The target is the ribonuclease VapC from Gammaproteobacteria.

Target sequence: MAETFLVDASFLVPAIRSSHEFHLPCYTFAEDHRDAKWIIPNLAIFEFQATQSRRNRGDNDSREPYRHIYWENAVPYEVGPELTKKAWELDLFNRFDRLKGADLVYACIAKIENVPLVTRDNDFSRYSKEITIINPVTDSDF

Starting binder: QDPFADDDPDATPEERAARRAEAIEASQLVLGRSFRRFGRAIEAGDPNAEELRRRFMRILESYEEFIN

The predicted pose of the binder on its target:
């Protein structure tokens, strides 16, 4: 069965980096659903790259083993003016009033596209009646 | 909450230990679920049982690498 998932950086980073302590639950979820359509917003790539830069600047060494996840159906999603217009029309800025920064963007995409958000971030949990949230680290039933 | 908190260079030793304990627990749950899926496939005579066995073994190997 084909499913569609939206990801944020909190899932994407551990899913890709084999040295990340939450790698196994995130990577395994991705592998269990490798035939799904994976929506990856350009924002998530920016956040991923910012994390890589901070780690490399520290004492670092980008040569750690890196498990590459090939999602054949990975689809970029452009975060831009059209998303803002739709979020405004649906009053999502008020409906997600406790979300800040990037989290608000991910929630808006999940709502507008009607797809589950796969994330490790617990800040979305209060909105579980608005959007479907999957946390591979804490969820016991997936 | 910062989704990158486990990369925080300012985390205290206690915060790091708590995150590692959470990570180990989550990984053990994944391993257990994979084992049970394989077991149920054997009991049911599922033709996919061998594939589920191989997946369990890969997950076990990854877990062993993580805890070492």
């Amino acid at each position: 069965m084909a499913e569609t998932f939206l990801v944020d950086a909190s899932f994407l980073v551990p899913a890709i980096r084999s040295s990340h302590e939450f790698h196994l639950p995130c990577y395994t979820f991705a592998e269990d659903h490798r035939d799904a359509k994976w929506i990856i917003p350009n924002l998530a790539i920016f956040e991923f790259q910012a994390t890589q830069s901070r780690r490399n600047r520290g004492d670092n060494d980008s040569r750690e083993p890196y498990r590459h996840i090939y999602w054949e159906n990975a689809v970029p999603y452009e975060v831009g003016p059209e998303l803002t217009k739709k979020a405004w029309e649906l009053d999502l800025f008020n409906r997600f009033d406790r979300l800040k920064g990037a989290d608000l963007v991910y929630a808006c995409i999940a709502k507008i596209e009607n797809v589950p958000l796969v994330t490790r971030d617990n800040d979305f949990s209060r909105y579980s009646k608005e959007i479907t949230i999957i946390n591979p680290v804490t969820d016991s039933d997936f | 909450q910062d989704p990158f908190a486990d990369d925080d260079p300012d985390a205290t030793p206690e915060e790091r230990a708590a995150r590692r304990a959470e990570a180990i627990e989550a990984s053990q749950l994944v391993l257990g679920r994979s084992f049970r899926r394989f077991g149920r496939a054997i009991e049911a005579g599922d033709p996919n049982a061998e594939e589920l066995r191989r997946r369990f073994m890969r997950i076990l190997e990854s877990y062993e690498e993580f805890i070492n």

Every structure and binding effect here is a model prediction, and none is an experimental finding.

We begin with Q1I at the binder's N-terminal tip and A26F in helix 2. The pair is predicted to impair binding. Both swaps add hydrophobic surface, but neither design has a reliable placement on the target, so contacts cannot tell us why. The starting sequence remains our template, the best design so far.

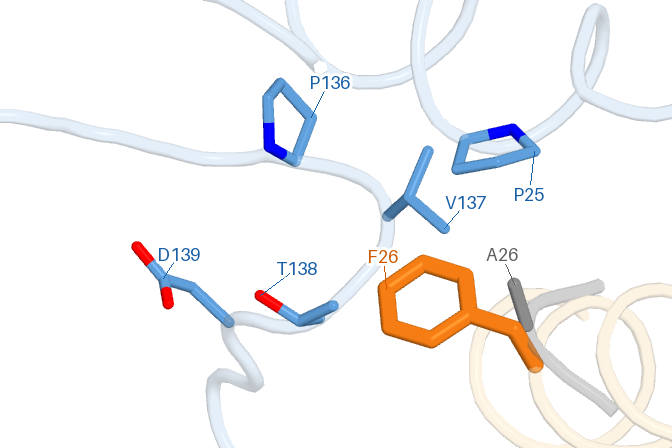
A26F near target P25 and V137, with the old side chain gray, the new one orange and target residues blue. Here and below, any dashes link polar atoms that lie close in one sampled model; the text counts only contacts that most of the models share.

Next come F4Y and D7Y in helix 1, R37Y in helix 2 and E65D in helix 3. Predicted affinity falls. Tyrosines replace two charged residues and a phenylalanine, yet the binding mode is still uncertain and we cannot blame any one swap.

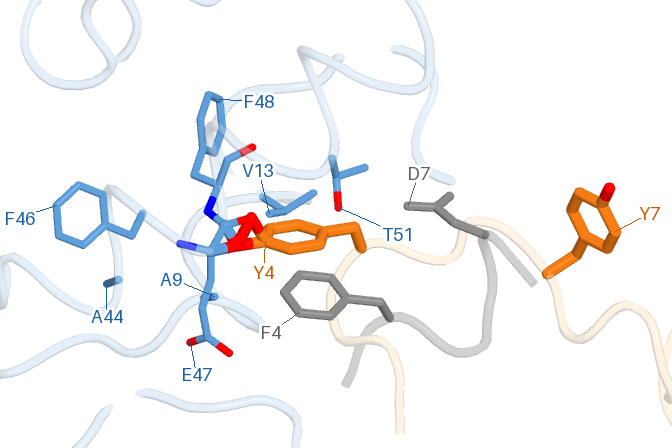
F4Y and D7Y near target V13, F46, E47 and T51.

Now take L29R, alone, in helix 2. It is predicted to be helpful. With leucine there was no dependable pose; now the arginine hydrogen-bonds to the backbone of target V137 and rests against target S140. Its long reach and hydrogen-bond donors, which leucine lacks, plausibly anchor the helix to this loop. This variant becomes the template.

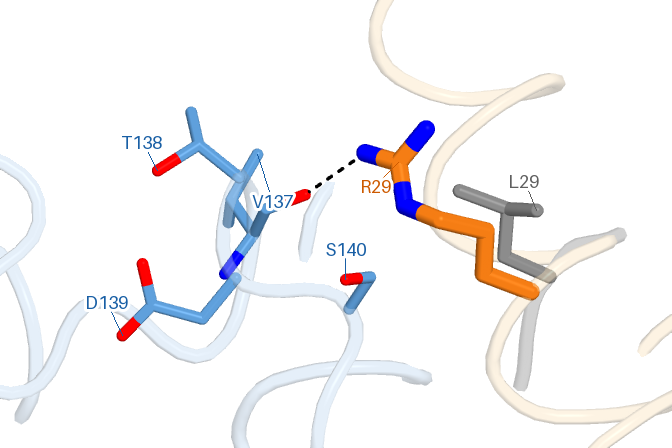
L29R beside target V137 to S140.

D6Y, in helix 1, leaves predicted affinity about the same. The aspartate hydrogen-bonded to target H20 and formed a salt bridge with target R120, but sat near the like charge of target E21. Tyrosine only grazes target H20 and T51, while binder R29 and R33 lose contacts elsewhere. Relief from repulsion may offset those losses. We keep the template.

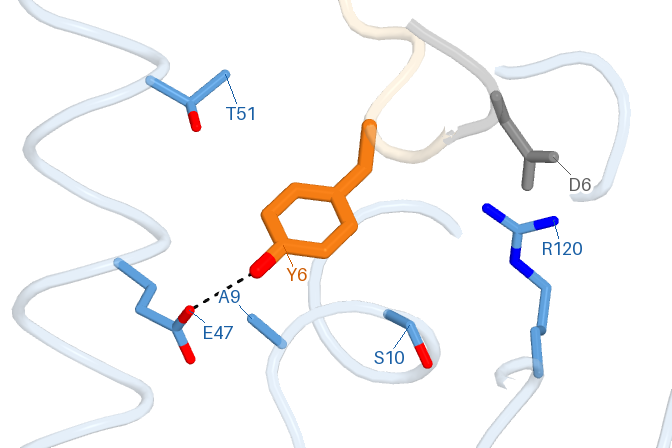
D6Y near target T51 and R120, with the old binder laid onto the new pose.

With P3A in helix 1 and R37W in helix 2, the variant comes out far behind in the prediction. The proline only brushed target S10 and E47, whereas the arginine made a salt bridge with target D32. The binder now has no trustworthy placement. Losing that charge pair is a reasonable suspect, though the swaps are not separated.

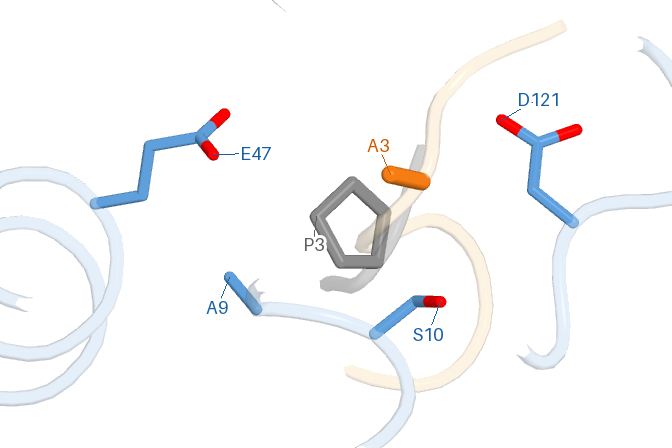
P3A near target S10 and E47.

The next variant combines Q1H at the tip, D7E in helix 1, S27I in helix 2 and Y63M in helix 3. Predicted affinity falls sharply, and the pose becomes uncertain. Binder Q1 had no lasting contact, and S27 and Y63 lay lightly against target L24. Binder D7 formed salt bridges with target R17 and R55, which a longer glutamate might fit poorly, but any of these swaps could be responsible.

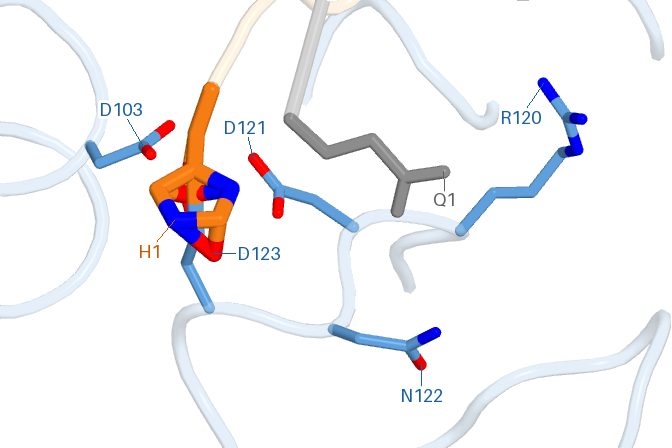
Q1H near target R120 to D123.

D8N, in the loop after helix 1, is predicted to be harmless, with no real gain. Neither side chain holds onto the target, so this charge seems to matter little. The template stands.

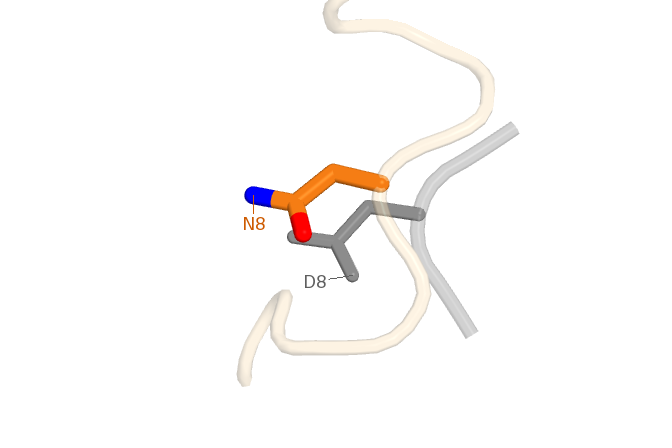
D8N, with no target residue close enough to draw.

Consider R19M, A23S and R33P in helix 2, with S62P in helix 3. Together they are predicted to be very harmful. Binder R19 and A23 lay against target E21 and F22, with R19 forming a salt bridge to the glutamate. Binder R33 touched target F142 and hydrogen-bonded to its backbone, and S62 skimmed target L24. No reliable pose survives, perhaps because prolines inside helices disrupt the backbone.

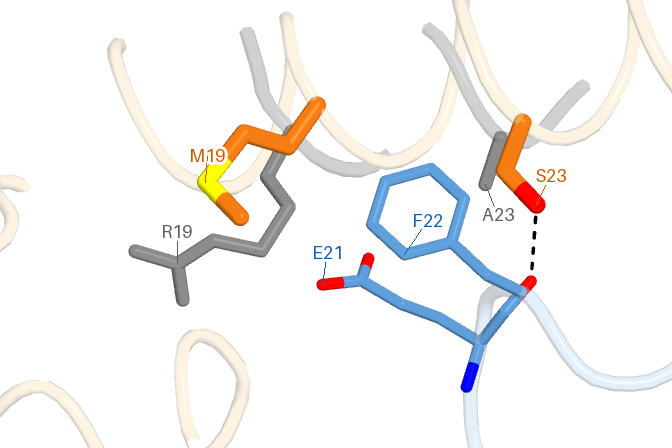
A23S and R19M beside target E21 and F22.

We then have P3N and D6Y in helix 1, with E22L and G39V in helix 2. This combination is predicted to improve binding, and the pose shifts. Binder Y6 trades the aspartate's polar contacts for packing against target R17 and T51. Binder L22 keeps the glutamate's contacts with target F22 and V137 and adds T138; leucine should suit that largely hydrophobic patch. Binder N3 and V39 make no persistent contact, and D7 loses its salt bridge to target R17. D6Y alone was neutral, and we cannot divide the credit, so all four swaps enter the template.

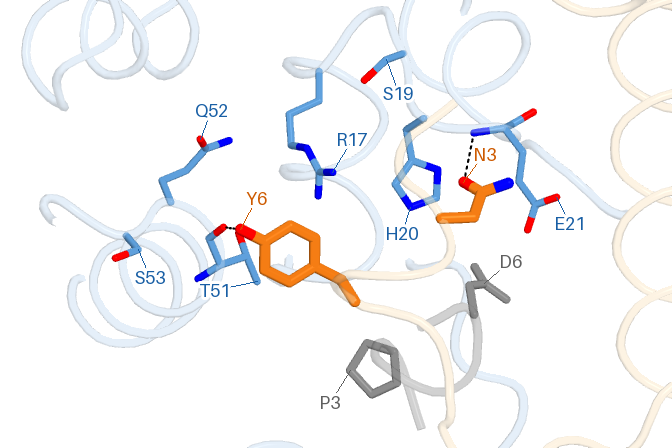
D6Y and P3N near target R17, H20 and T51, with the old binder laid onto the new pose.

What about L22W, in helix 2? Predicted affinity falls steeply. Tryptophan touches the same target residues, F22, V137 and T138, but binder A26, a turn along, loses its packing against target P25 and V137. The large ring probably props the helix away from the surface. Leucine stays.

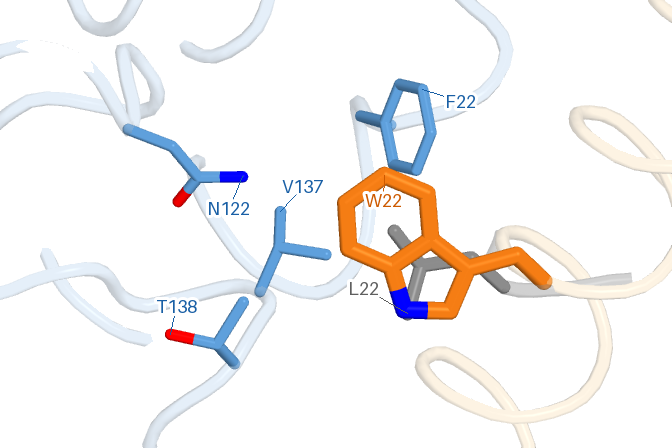
L22W among target F22, V137 and T138.

L22Q with R33Y, both in helix 2, comes out behind in the prediction. The polar glutamine keeps target F22 and V137 but loses T138. The tyrosine still lies against target F142, exchanging arginine's hydrogen bond to that backbone for one to target D32. The pose shifts, adding some packing but bringing binder R55 near the like charge of target R34. Either swap could carry the cost.

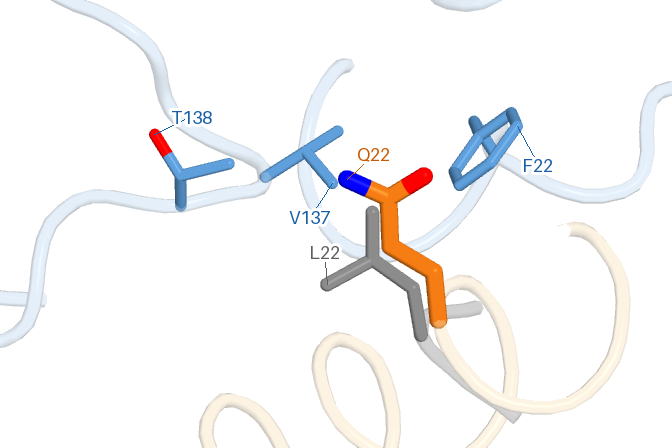
L22Q beside target F22, V137 and T138.

D2E, in helix 1, makes no appreciable difference to predicted binding. Neither acid engages the target steadily, so the extra length presumably goes unused. We retain aspartate.

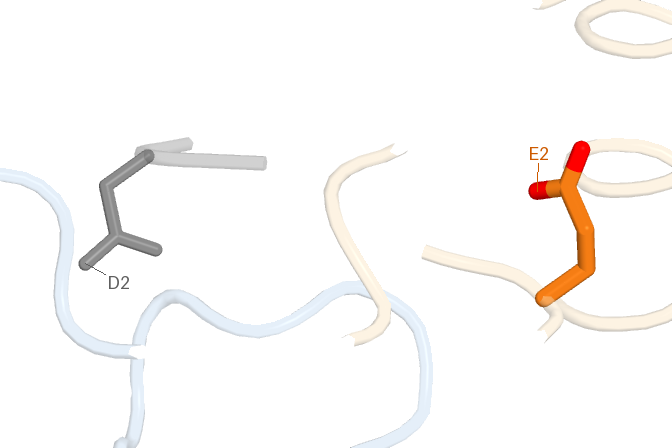
D2E, with the old binder laid onto the new pose and no target residue close enough to draw.

Now Y6R in helix 1 joins V30A and R37P in helix 2 and Y63H in helix 3. The set is predicted to impair binding severely. Each original residue had a role: Y6 against target R17 and T51, V30 against target P25 and T28, R37 paired with target D32, and Y63 against target L24. The pose is now unreliable. Lost packing, a lost salt bridge and a helix-breaking proline could all contribute.

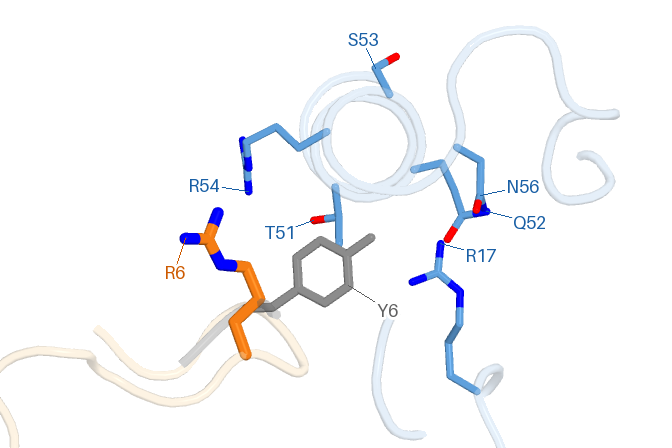
Y6R near target R17, T51 and R54.

With R19S, in helix 2, predicted affinity rises. The arginine lay across target E21 and F22 and formed a salt bridge with E21; serine simply hydrogen-bonds to that glutamate. The pose shifts, and although binder L22 loses target T138, helix 1 gains contacts. Binder N3 reaches target F22 and R120, and binder F4 meets target S10. The smaller residue may let the binder settle in a way that outweighs the salt bridge. This is our new template.

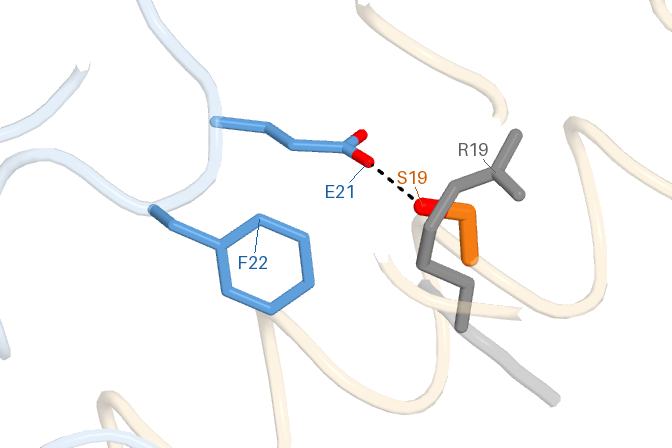
R19S beside target E21 and F22.

F35L in helix 2 and F66L in helix 3 come out ahead in the prediction. Position 35 has no stable target contact either way, and position 66 rests against target E21 both before and after. Binder S62 gains packing against target L24, while binder R55 loses packing against target E31. The smaller leucines may adjust how the helices fit together, but the contacts do not clearly explain the gain. Both swaps are carried forward.

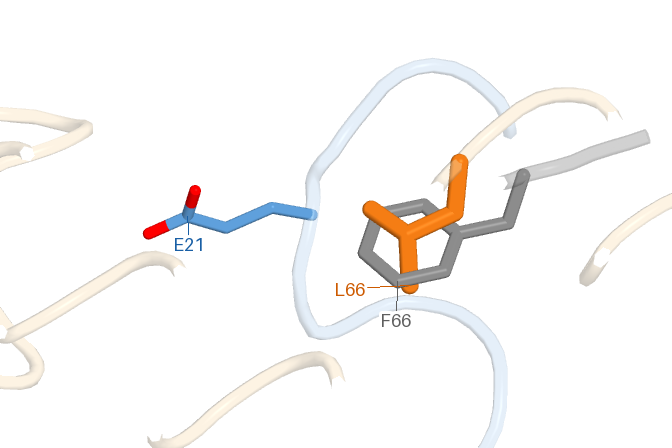
F66L beside target E21.

E51Q, in helix 3, is predicted to be neutral. The glutamate only just reached target R34, and glutamine makes no lasting contact, so there was apparently little to lose. The template is unchanged.

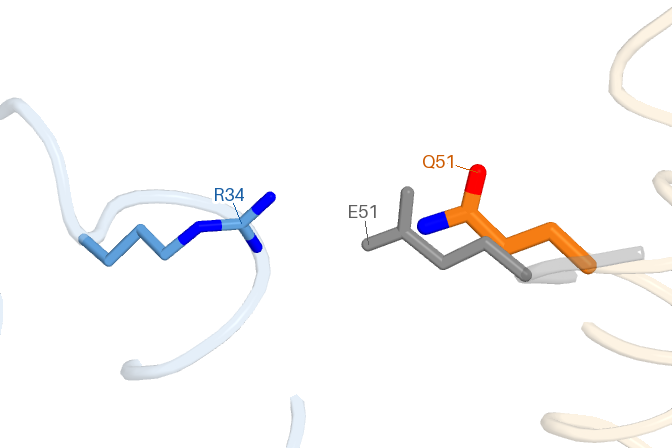
E51Q near target R34.

A23S, in helix 2, now appears on its own and is predicted to be harmful. Both residues sit against target E21 and F22, so the contacts alone do not explain it. Serine may bury a hydroxyl without a partner, and it favors helices less than alanine does. We keep alanine.

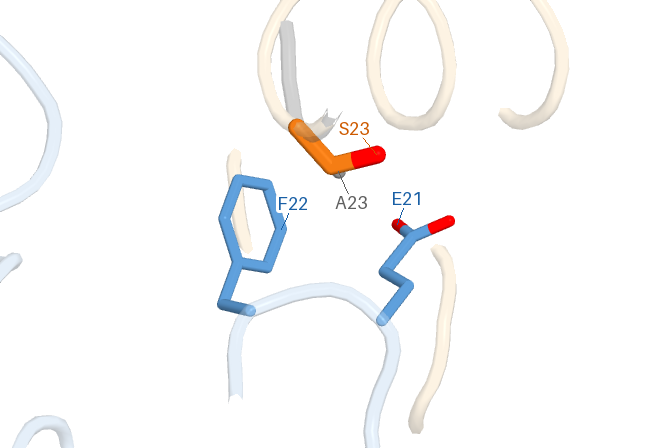
A23S beside target E21 and F22.

I59D, in helix 3, comes out far behind in the prediction. Isoleucine packed against target L24 and T28. Aspartate instead forms a salt bridge with target R34, and the binder adopts a different pose. The new charge pair seems a poor replacement for that hydrophobic contact.

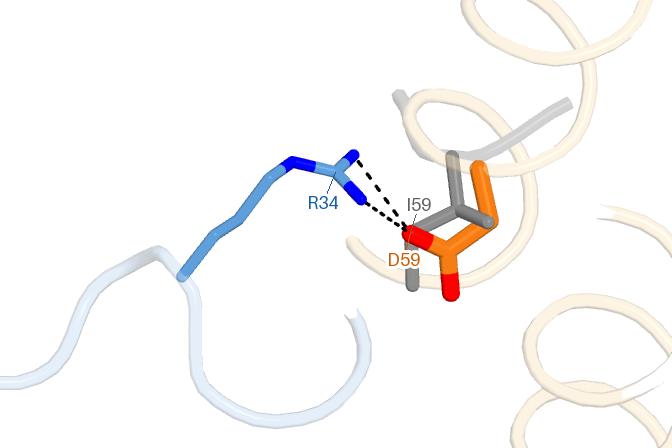
I59D near target R34, with the old binder laid onto the new pose.

The best design overall therefore carries P3N, D6Y, R19S, E22L, L29R, F35L, G39V and F66L. It comes out far ahead of the start in the prediction, with a confidently modelled interface.

Final binder: QDNFAYDDPDATPEERAASRALAIEASQRVLGRSLRRFVRAIEAGDPNAEELRRRFMRILESYEELIN

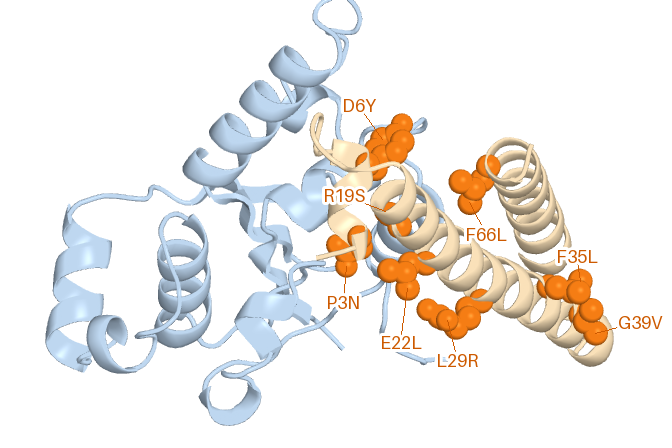
The final complex, with the target pale blue, the binder pale orange and side chains that differ from the start as orange spheres.

So what does this target want? The predictions favor compact, nonpolar side chains along binder helix 2: L22 and A23 against target F22, A26 against target P25 and V137, and V30 against target P25 and T28. From helix 3, hydrophobic I59 covers target L24 and T28, with S62 also on target L24 and L66 on target E21.

Around that core, they favor well-placed polar groups: a small serine at binder position 19 for target E21, and arginine at 29 for the backbone of target V137. The best design also sets binder R33 against target F142, pairs binder R37 with target D32, and pairs binder R55 with target E31 and D32. In helix 1, N3, F4 and D7 gather around target R120, while Y6 lies against target H20 and E21. These latter roles rest on modelled contacts rather than on isolated gains.

The predictions argue against a bulky ring at binder position 22, serine at 23 and an acid at 59, and, less directly, against prolines within helices 2 and 3. Conservative swaps at 2, 8 and 51 change little. In these models, a salt bridge is worth having only when the surrounding surfaces also fit.